# Mutating a minibinder against a Bifidobacterium XRE family regulator

The target was an XRE family transcriptional regulator from Bifidobacterium, possibly just one domain of the protein.

Target sequence: MTYENPVKDITTERIAELLKQRSITQMQYAEVLNVSQPVVSDKLAGKIVFTSKDIKKTAISLGVTTDYLFGLTDDANVIGKESYL

Starting minibinder, 90 residues long: SLSRREIYELMLEGARKAKESGEESLTFESRGIVFYINPGYISAEESDDADDEPEEDPQDILKEITGGPAVDREDIDELIELLEEKVREA

Structure prediction before any mutation:
Amino acid sequence: MTYENPVKDITTERIAELLKQRSITQMQYAEVLNVSQPVVSDKLAGKIVFTSKDIKKTAISLGVTTDYLFGLTDDANVIGKESYL
Amino acid sequence: SLSRREIYELMLEGARKAKESGEESLTFESRGIVFYINPGYISAEESDDADDEPEEDPQDILKEITGGPAVDREDIDELIELLEEKVREA
């Protein structure tokens, strides 16, 4: 088995990408989740799961939808896309 | 929902289990809290266990108990003493 990432799921990947794009440090994100920074590191590594409360806090703080975080849409601006309807 | 006293009691249970097990790392999850006890950190958070929801954020409670410094597995005896005192006061 080759390790490129211990655990990969779409939610973890999207959160990591958002933090990078927004230049948010793991310590700053730990404040968003109200956990210690090592807990954020373990969540991003896939050792600890993101809770539903983490997902809500992330969506609110970073201005994205939970649908984006869960991989139900590929577009971070789902509200703009939904205006098609 | 979990009162402050119940949060202290669950944290004390987890800390005692970590000490008694002799394991360097233990994750204790019960009644809506998760308590991580590791060589590099001790931390707490709400779990997705839907049966209970803590009235206060477990991490905030942990910070109040320790008075600010980050703690880890090496501090387990001191943490147990602090938690025992908090349970007695509540």

The site on the target included a loop at N34, V35 and S36, a nonpolar patch of P38, V39 and I48 beside the charged D42 and K43, and a polar stretch from T51 to D54. All structures and outcomes here were predicted computationally, and none was tested in an experiment. Every mutation was in the binder, and each variant was built on and compared with the best design so far.

## 1. F28→Y and V34→I

Neither F28 in the binder's first strand nor V34 in its second had a consistent contact with the target. The variant ranked higher, and both mutations were kept. I34 grazed target T51, while Y28 found no lasting partner. The longer isoleucine may have helped, but so light a contact explains little.

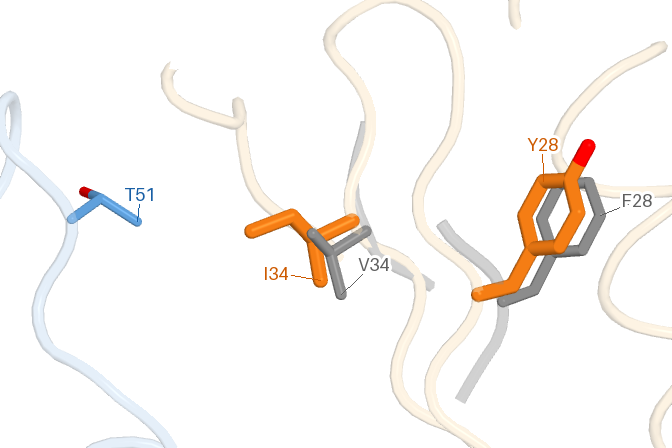
V34→I and F28→Y with target T51, showing old side chains in gray, new ones in orange and the target in blue. Here and below, any dashes link polar atoms that lie close in one sampled model; the text follows the consensus of the predictions, so the two can differ.

## 2. D57→N and Q59→N

Binder loop residue D57 hydrogen-bonded to target N34, and Q59 in the second helix rested against the same residue. The ranking hardly moved, so the pair was not adopted. N57 lay against target N34 and bonded to its backbone, but the shorter N59 only brushed target V35 and S36, and binder D60 lost its hydrogen bond to N34. Gains and losses may have canceled.

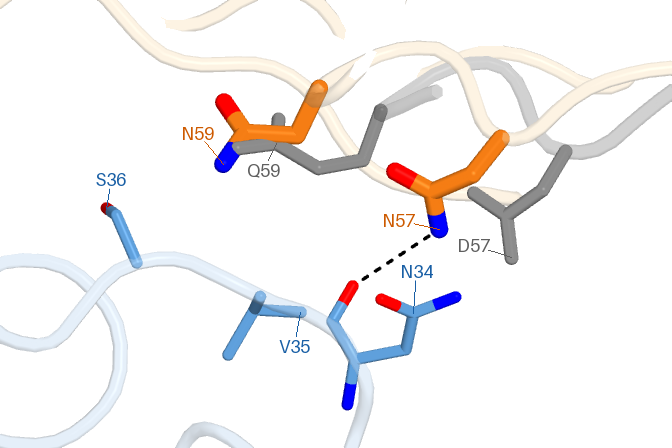
Q59→N and D57→N beside target N34, V35 and S36.

## 3. I37→S and K86→R

I37 in the second strand and K86 in the third helix both lacked stable target contacts. The calculation was essentially indifferent to this variant, and it was set aside. Neither new side chain engaged the target. Elsewhere, binder Q59 gained contact with target V35 and binder K63 bonded to target N34, while binder Y36 lost contact with target V39.

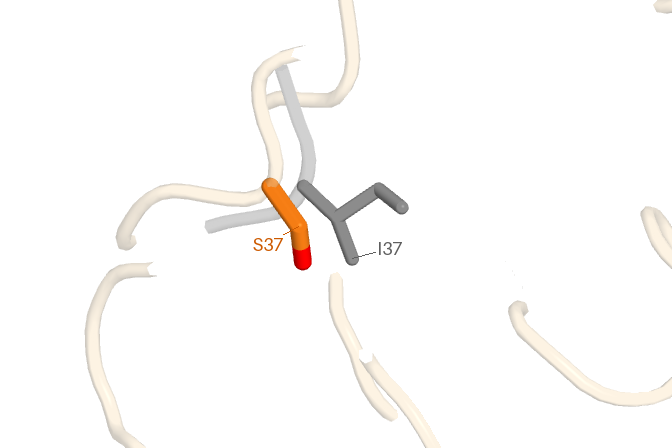
I37→S, with no target residue near enough to draw.

## 4. S43→V and E46→P

In the binder's third strand, S43 hydrogen-bonded to target S36 and E46 formed a salt bridge with target K53. The variant ranked far lower and was dropped. It could not be placed reliably on the target, so its contacts were unknown. Valine has no hydroxyl, and proline removes a charge and tends to distort strands, so either could have been responsible.

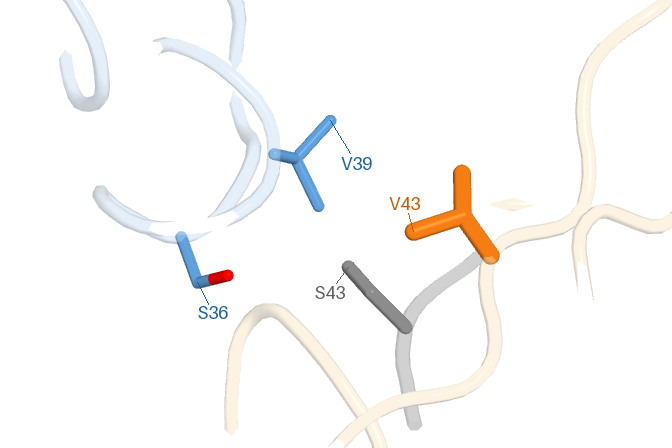
S43→V near target S36 and V39.

## 5. E46→K and D48→E

Binder E46 paired with target K53, while D48 in the following loop sat against target T51 and S52, hydrogen-bonding to the serine's side chain and backbone. These mutations were predicted to weaken binding greatly and were discarded. No dependable binding mode emerged. Lysine probably repelled K53, and glutamate may have been too long for the aspartate's snug position.

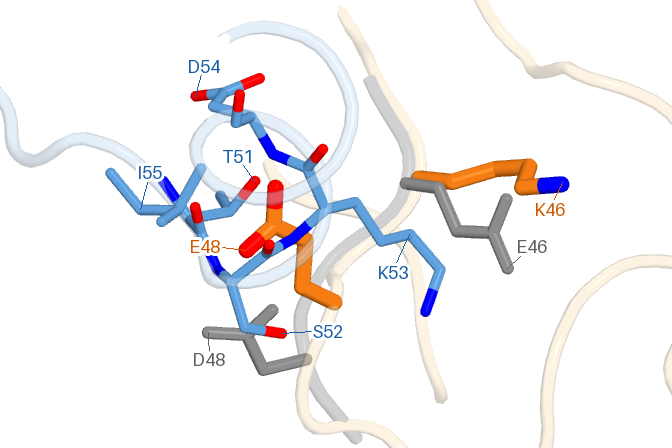
D48→E and E46→K laid onto the earlier design's pose, with target T51, S52, K53, D54 and I55.

## 6. E46→R and D60→K

Two acidic binder residues became basic: E46, the partner of target K53, and D60 in the second helix, which hydrogen-bonded to target N34. The calculation strongly disfavored the variant, and it was not kept. Its position on the target was uncertain. A positive charge facing K53 was again a plausible cause, though the reversal at position 60 could also have contributed.

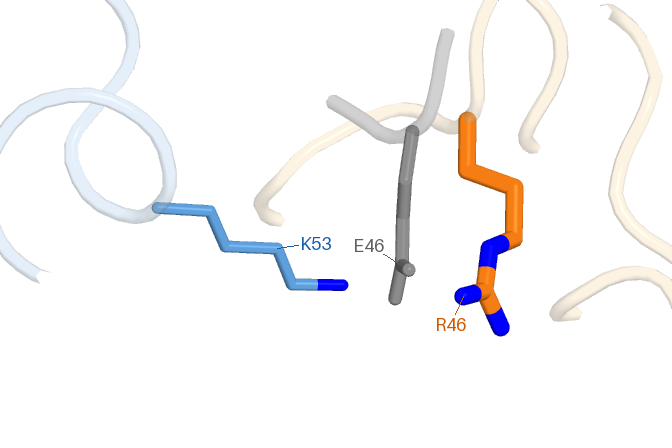
E46→R next to target K53.

## 7. I37→S and D57→N

Binder I37 had no regular partner on the target, and D57 hydrogen-bonded to target N34. This combination was predicted to stabilize the complex and became the best design so far. S37 stayed out of the interface, while N57 settled against N34 and bonded to its backbone. An amide can donate hydrogen bonds as well as accept them, which may suit this loop. However, each mutation had appeared in a neutral pair before, so neither could take the credit alone.

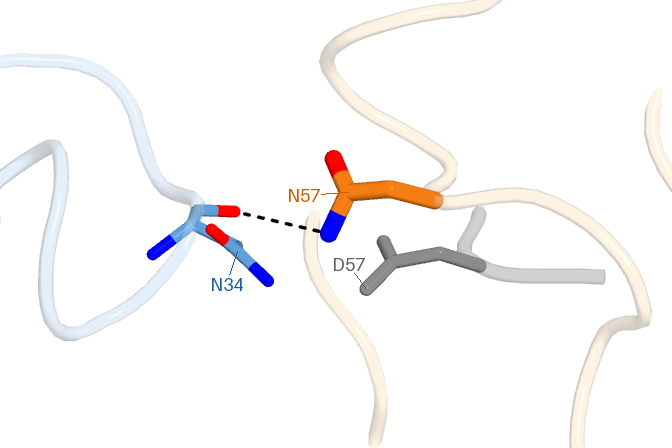
D57→N alongside target N34.

## 8. I34→L and N38→H

In the second strand, binder I34 lightly touched target T51, and N38 leaned on target Y3. The variant fell far lower in the ranking and was rejected. L34 kept the faint T51 contact, but H38 only skimmed target D42 and I48. Losing the packing against Y3 may have mattered, as may trading a β-branched residue, well suited to strands, for leucine.

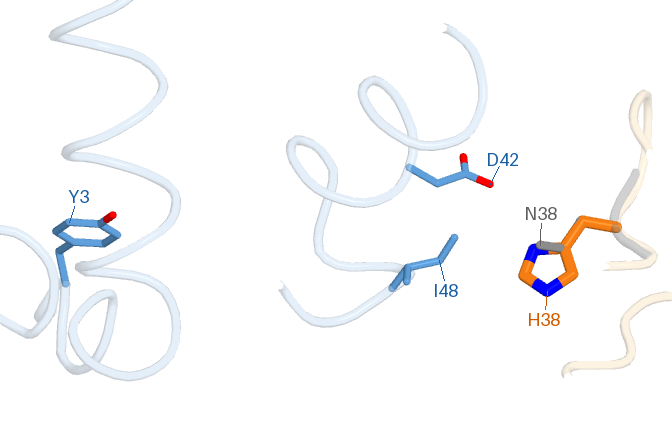
N38→H among target Y3, D42 and I48.

## 9. S25→Y and E45→H

Binder loop residue S25 contacted target Y3. E45, in the third strand, lay against target V35 and formed a salt bridge with target K43, despite the like charge of target D54 nearby. A large destabilization of the complex was predicted, and neither mutation was retained. The binder had no well-defined placement. A mostly neutral histidine would give up the salt bridge, and the bulky tyrosine may have crowded Y3.

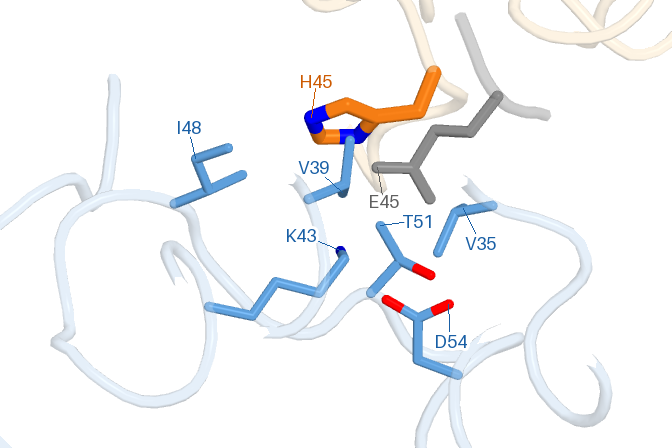
E45→H with surrounding target residues, including V35, K43 and D54.

## 10. E46→Y and D48→Q

At this stage binder E46 rested against target K53, and D48 hydrogen-bonded to the backbone of target S52 and K53 as well as the serine hydroxyl. The variant was heavily disfavored by the calculation and abandoned. Its contacts could not be assigned with confidence. Both mutations removed negative charge near the start of a target helix, where backbone NH groups and K53 probably welcome it.

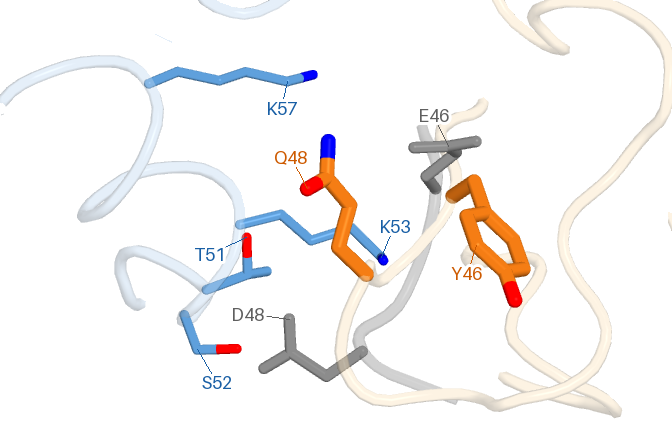
D48→Q and E46→Y superimposed on the earlier design's pose, with target T51, S52, K53 and K57.

## 11. Y36→Q and Q59→A

Y36 in the binder's second strand covered target V39 and I48, and Q59 lay along target V35 and S36. Predicted binding weakened sharply, so the best design so far stood. The modelled arrangement was unreliable. Glutamine would cover the nonpolar patch less well than an aromatic ring, and alanine may have been too short to reach the target loop.

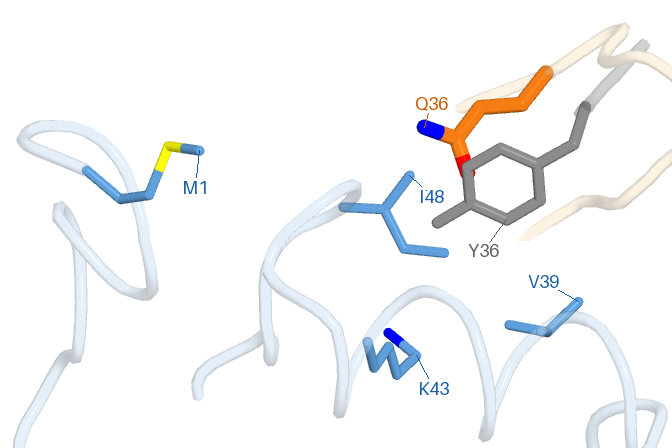
Y36→Q with target M1, V39, K43 and I48.

## 12. S47→W and D48→N

Binder loop residue S47 made only glancing contact with target K53, while D48 held its hydrogen bonds to target S52 and K53. This pair ranked much lower and went no further. No trustworthy complex was obtained. Asparagine has nearly the shape of aspartate, which hints that the charge mattered, but the large tryptophan could equally have obstructed the fit.

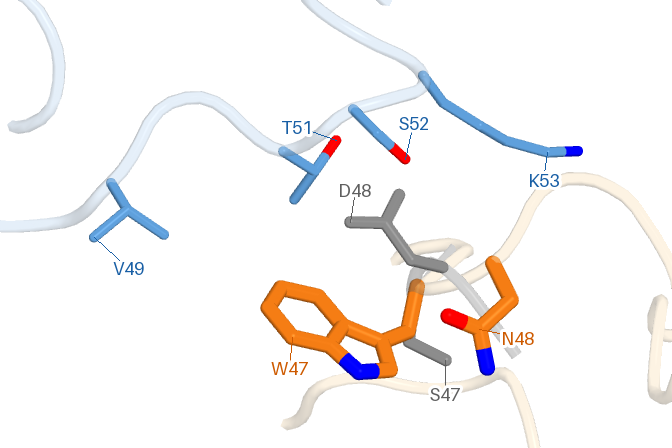
D48→N and S47→W near target V49, T51, S52 and K53.

## 13. Y41→L and E45→H

From the third strand, binder Y41 lay across target P38, V39 and D42 and hydrogen-bonded to D42, while E45 paired with target K43. The mutations were predicted to destabilize the complex severely and were left out. Where the binder sat was unclear. Leucine lacks tyrosine's broad ring and hydroxyl, but E45→H had also been part of variant 9, so the cost of Y41→L itself was unknown.

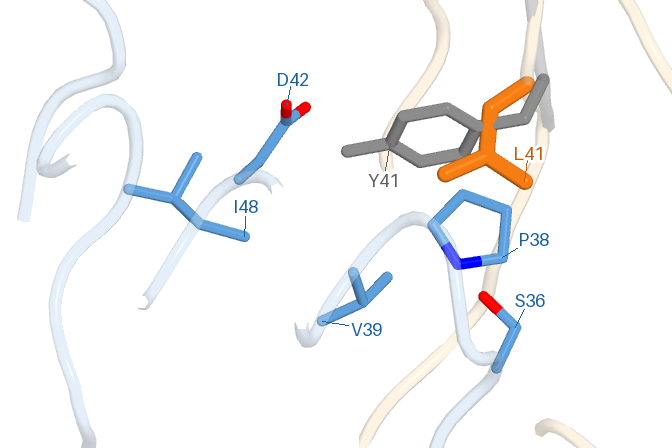
Y41→L overlaid on the earlier design's pose, with target S36, P38, V39, D42 and I48.

## 14. Q59→N and K86→R

Binder Q59 contacted target V35 and S36, whereas K86 had no persistent contact. The calculation favored the variant, and both mutations were carried forward. N59 hydrogen-bonded to target N34 and nestled against N34 and V35, while binder N57 lost its bond to the N34 backbone. R86 remained outside the interface. Both mutations had been in neutral pairs earlier, which suggests that their effect depended on the rest of the sequence.

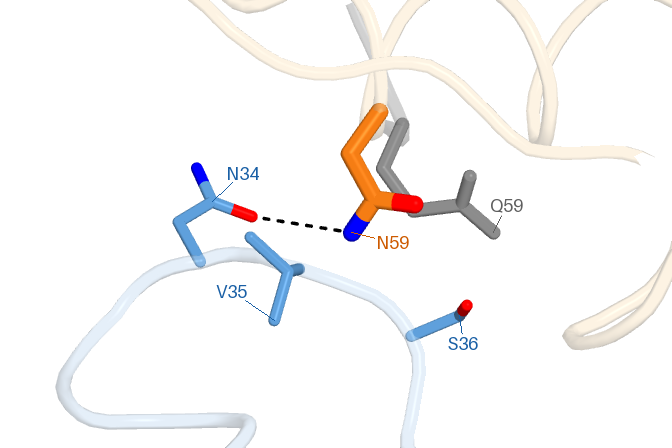
Q59→N facing target N34, V35 and S36.

## 15. N38→L and N59→V

Binder N38 by now only grazed target D42 and I48, and N59 touched target N34 and V35, with a hydrogen bond to N34. The pair was predicted to strengthen binding and was adopted. L38 packed against target Y3 and I48, V59 spanned target N34, V35 and S36, and binder P69 gained contact with S36. The added nonpolar packing probably outweighed the lost hydrogen bond, although the two mutations were not tested separately.

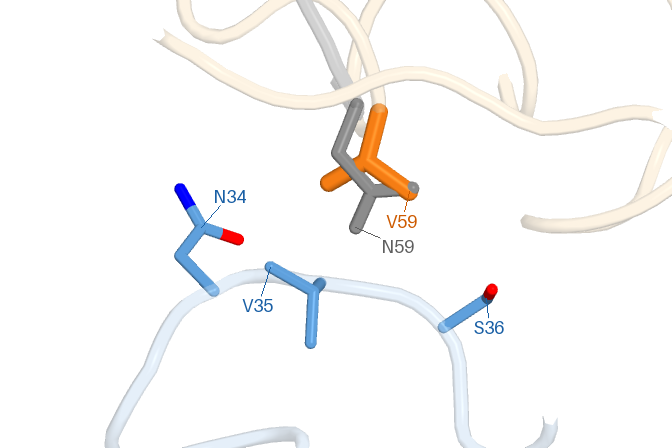
N59→V by target N34, V35 and S36.

## 16. D48→E and V59→I

Each mutation added one carbon: at binder D48, which met target T51, S52 and K53, and at V59, which met target N34, V35 and S36. The variant ranked far lower and was discarded. E48 still bonded to S52 but lost the T51 contact and the bond to the K53 backbone, while I59 kept valine's partners. That points toward side-chain length at position 48, without excluding crowding by isoleucine.

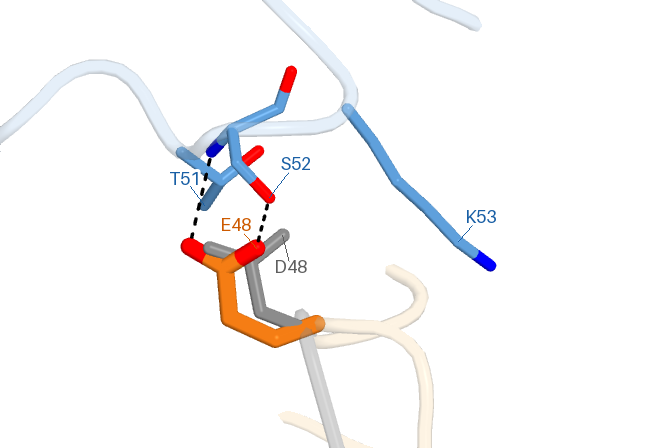
D48→E at target T51, S52 and K53.

## 17. Y36→F and E46→P

Binder Y36 sat over target V39 and I48, and E46 formed a salt bridge with target K53. The calculation disfavored this variant by a wide margin, and it was not taken up. F36 kept the same partners, and P46 still touched K53 but could not pair with its charge. Binder N57 regained its bond to the target N34 backbone, while binder S25 lost contact with target Y3. The missing salt bridge or strain from proline seemed the likeliest cause, though the tyrosine hydroxyl might have mattered too.

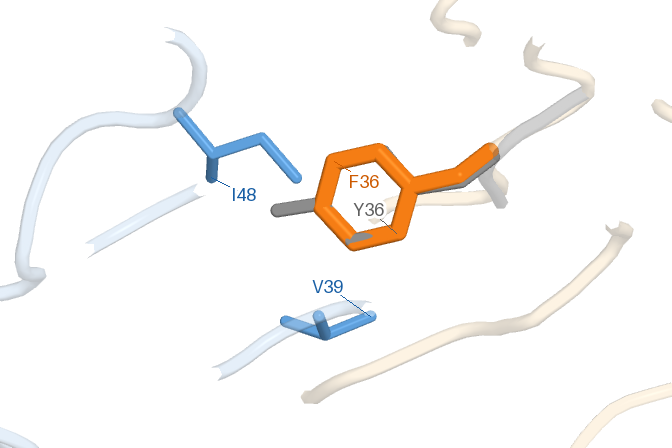
Y36→F over target V39 and I48.

## 18. S43→V and D48→S

Binder S43 hydrogen-bonded to target S36, and D48 to target S52 and K53. Binding was predicted to be much weaker, and the mutations were rejected. The binder found no convincing position. Valine cannot replace a side-chain hydrogen bond, and a short, neutral serine probably could not reproduce the aspartate's network.

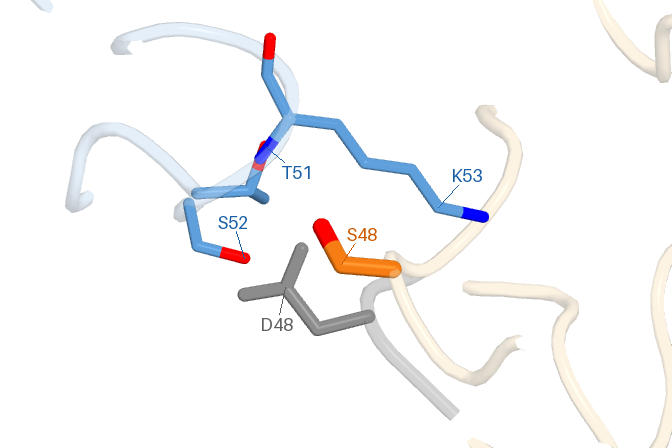
D48→S placed on the earlier design's pose, with target T51, S52 and K53.

## The best design and what the predictions favor

Variant 15 was the best overall, ranking far higher than the start and with a confidently predicted interface. It carried F28→Y, V34→I, I37→S, N38→L, D57→N, Q59→V and K86→R.

Final sequence: SLSRREIYELMLEGARKAKESGEESLTYESRGIIFYSLPGYISAEESDDADDEPEENPVDILKEITGGPAVDREDIDELIELLEERVREA

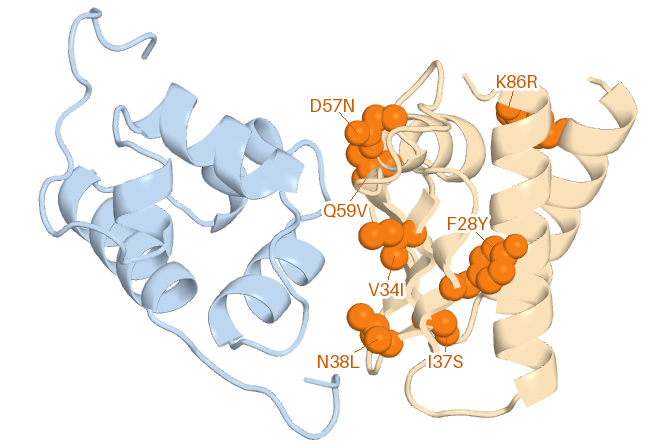
The whole final complex, with the target in pale blue, the binder in pale orange and side chains that differ from the start as orange spheres.

Mutations always came in pairs, so preferences at single positions are inferences. The clearest pattern was that the predictions favored keeping the binder's acidic core: a short carboxylate at D48 for target S52 and the K53 backbone, E46 for the K53 side chain, and E45 for target K43. Every variant that altered one of these ranked far lower.

Around that core, the favored binder had an aromatic Y36 over target V39 and I48, Y41 across target P38 and V39 with a hydrogen bond to D42, and a small hydroxyl at S43 for target S36. The edges offered more room for change, with nonpolar L38 against target Y3 and I48, neutral N57 beside target N34, and compact V59 along the target loop from N34 to S36.

The predictions argued against a positive charge or proline at binder position 46, lengthening or neutralizing D48, and giving up the charge at 45, the hydroxyl at 43 or the rings at 36 and 41.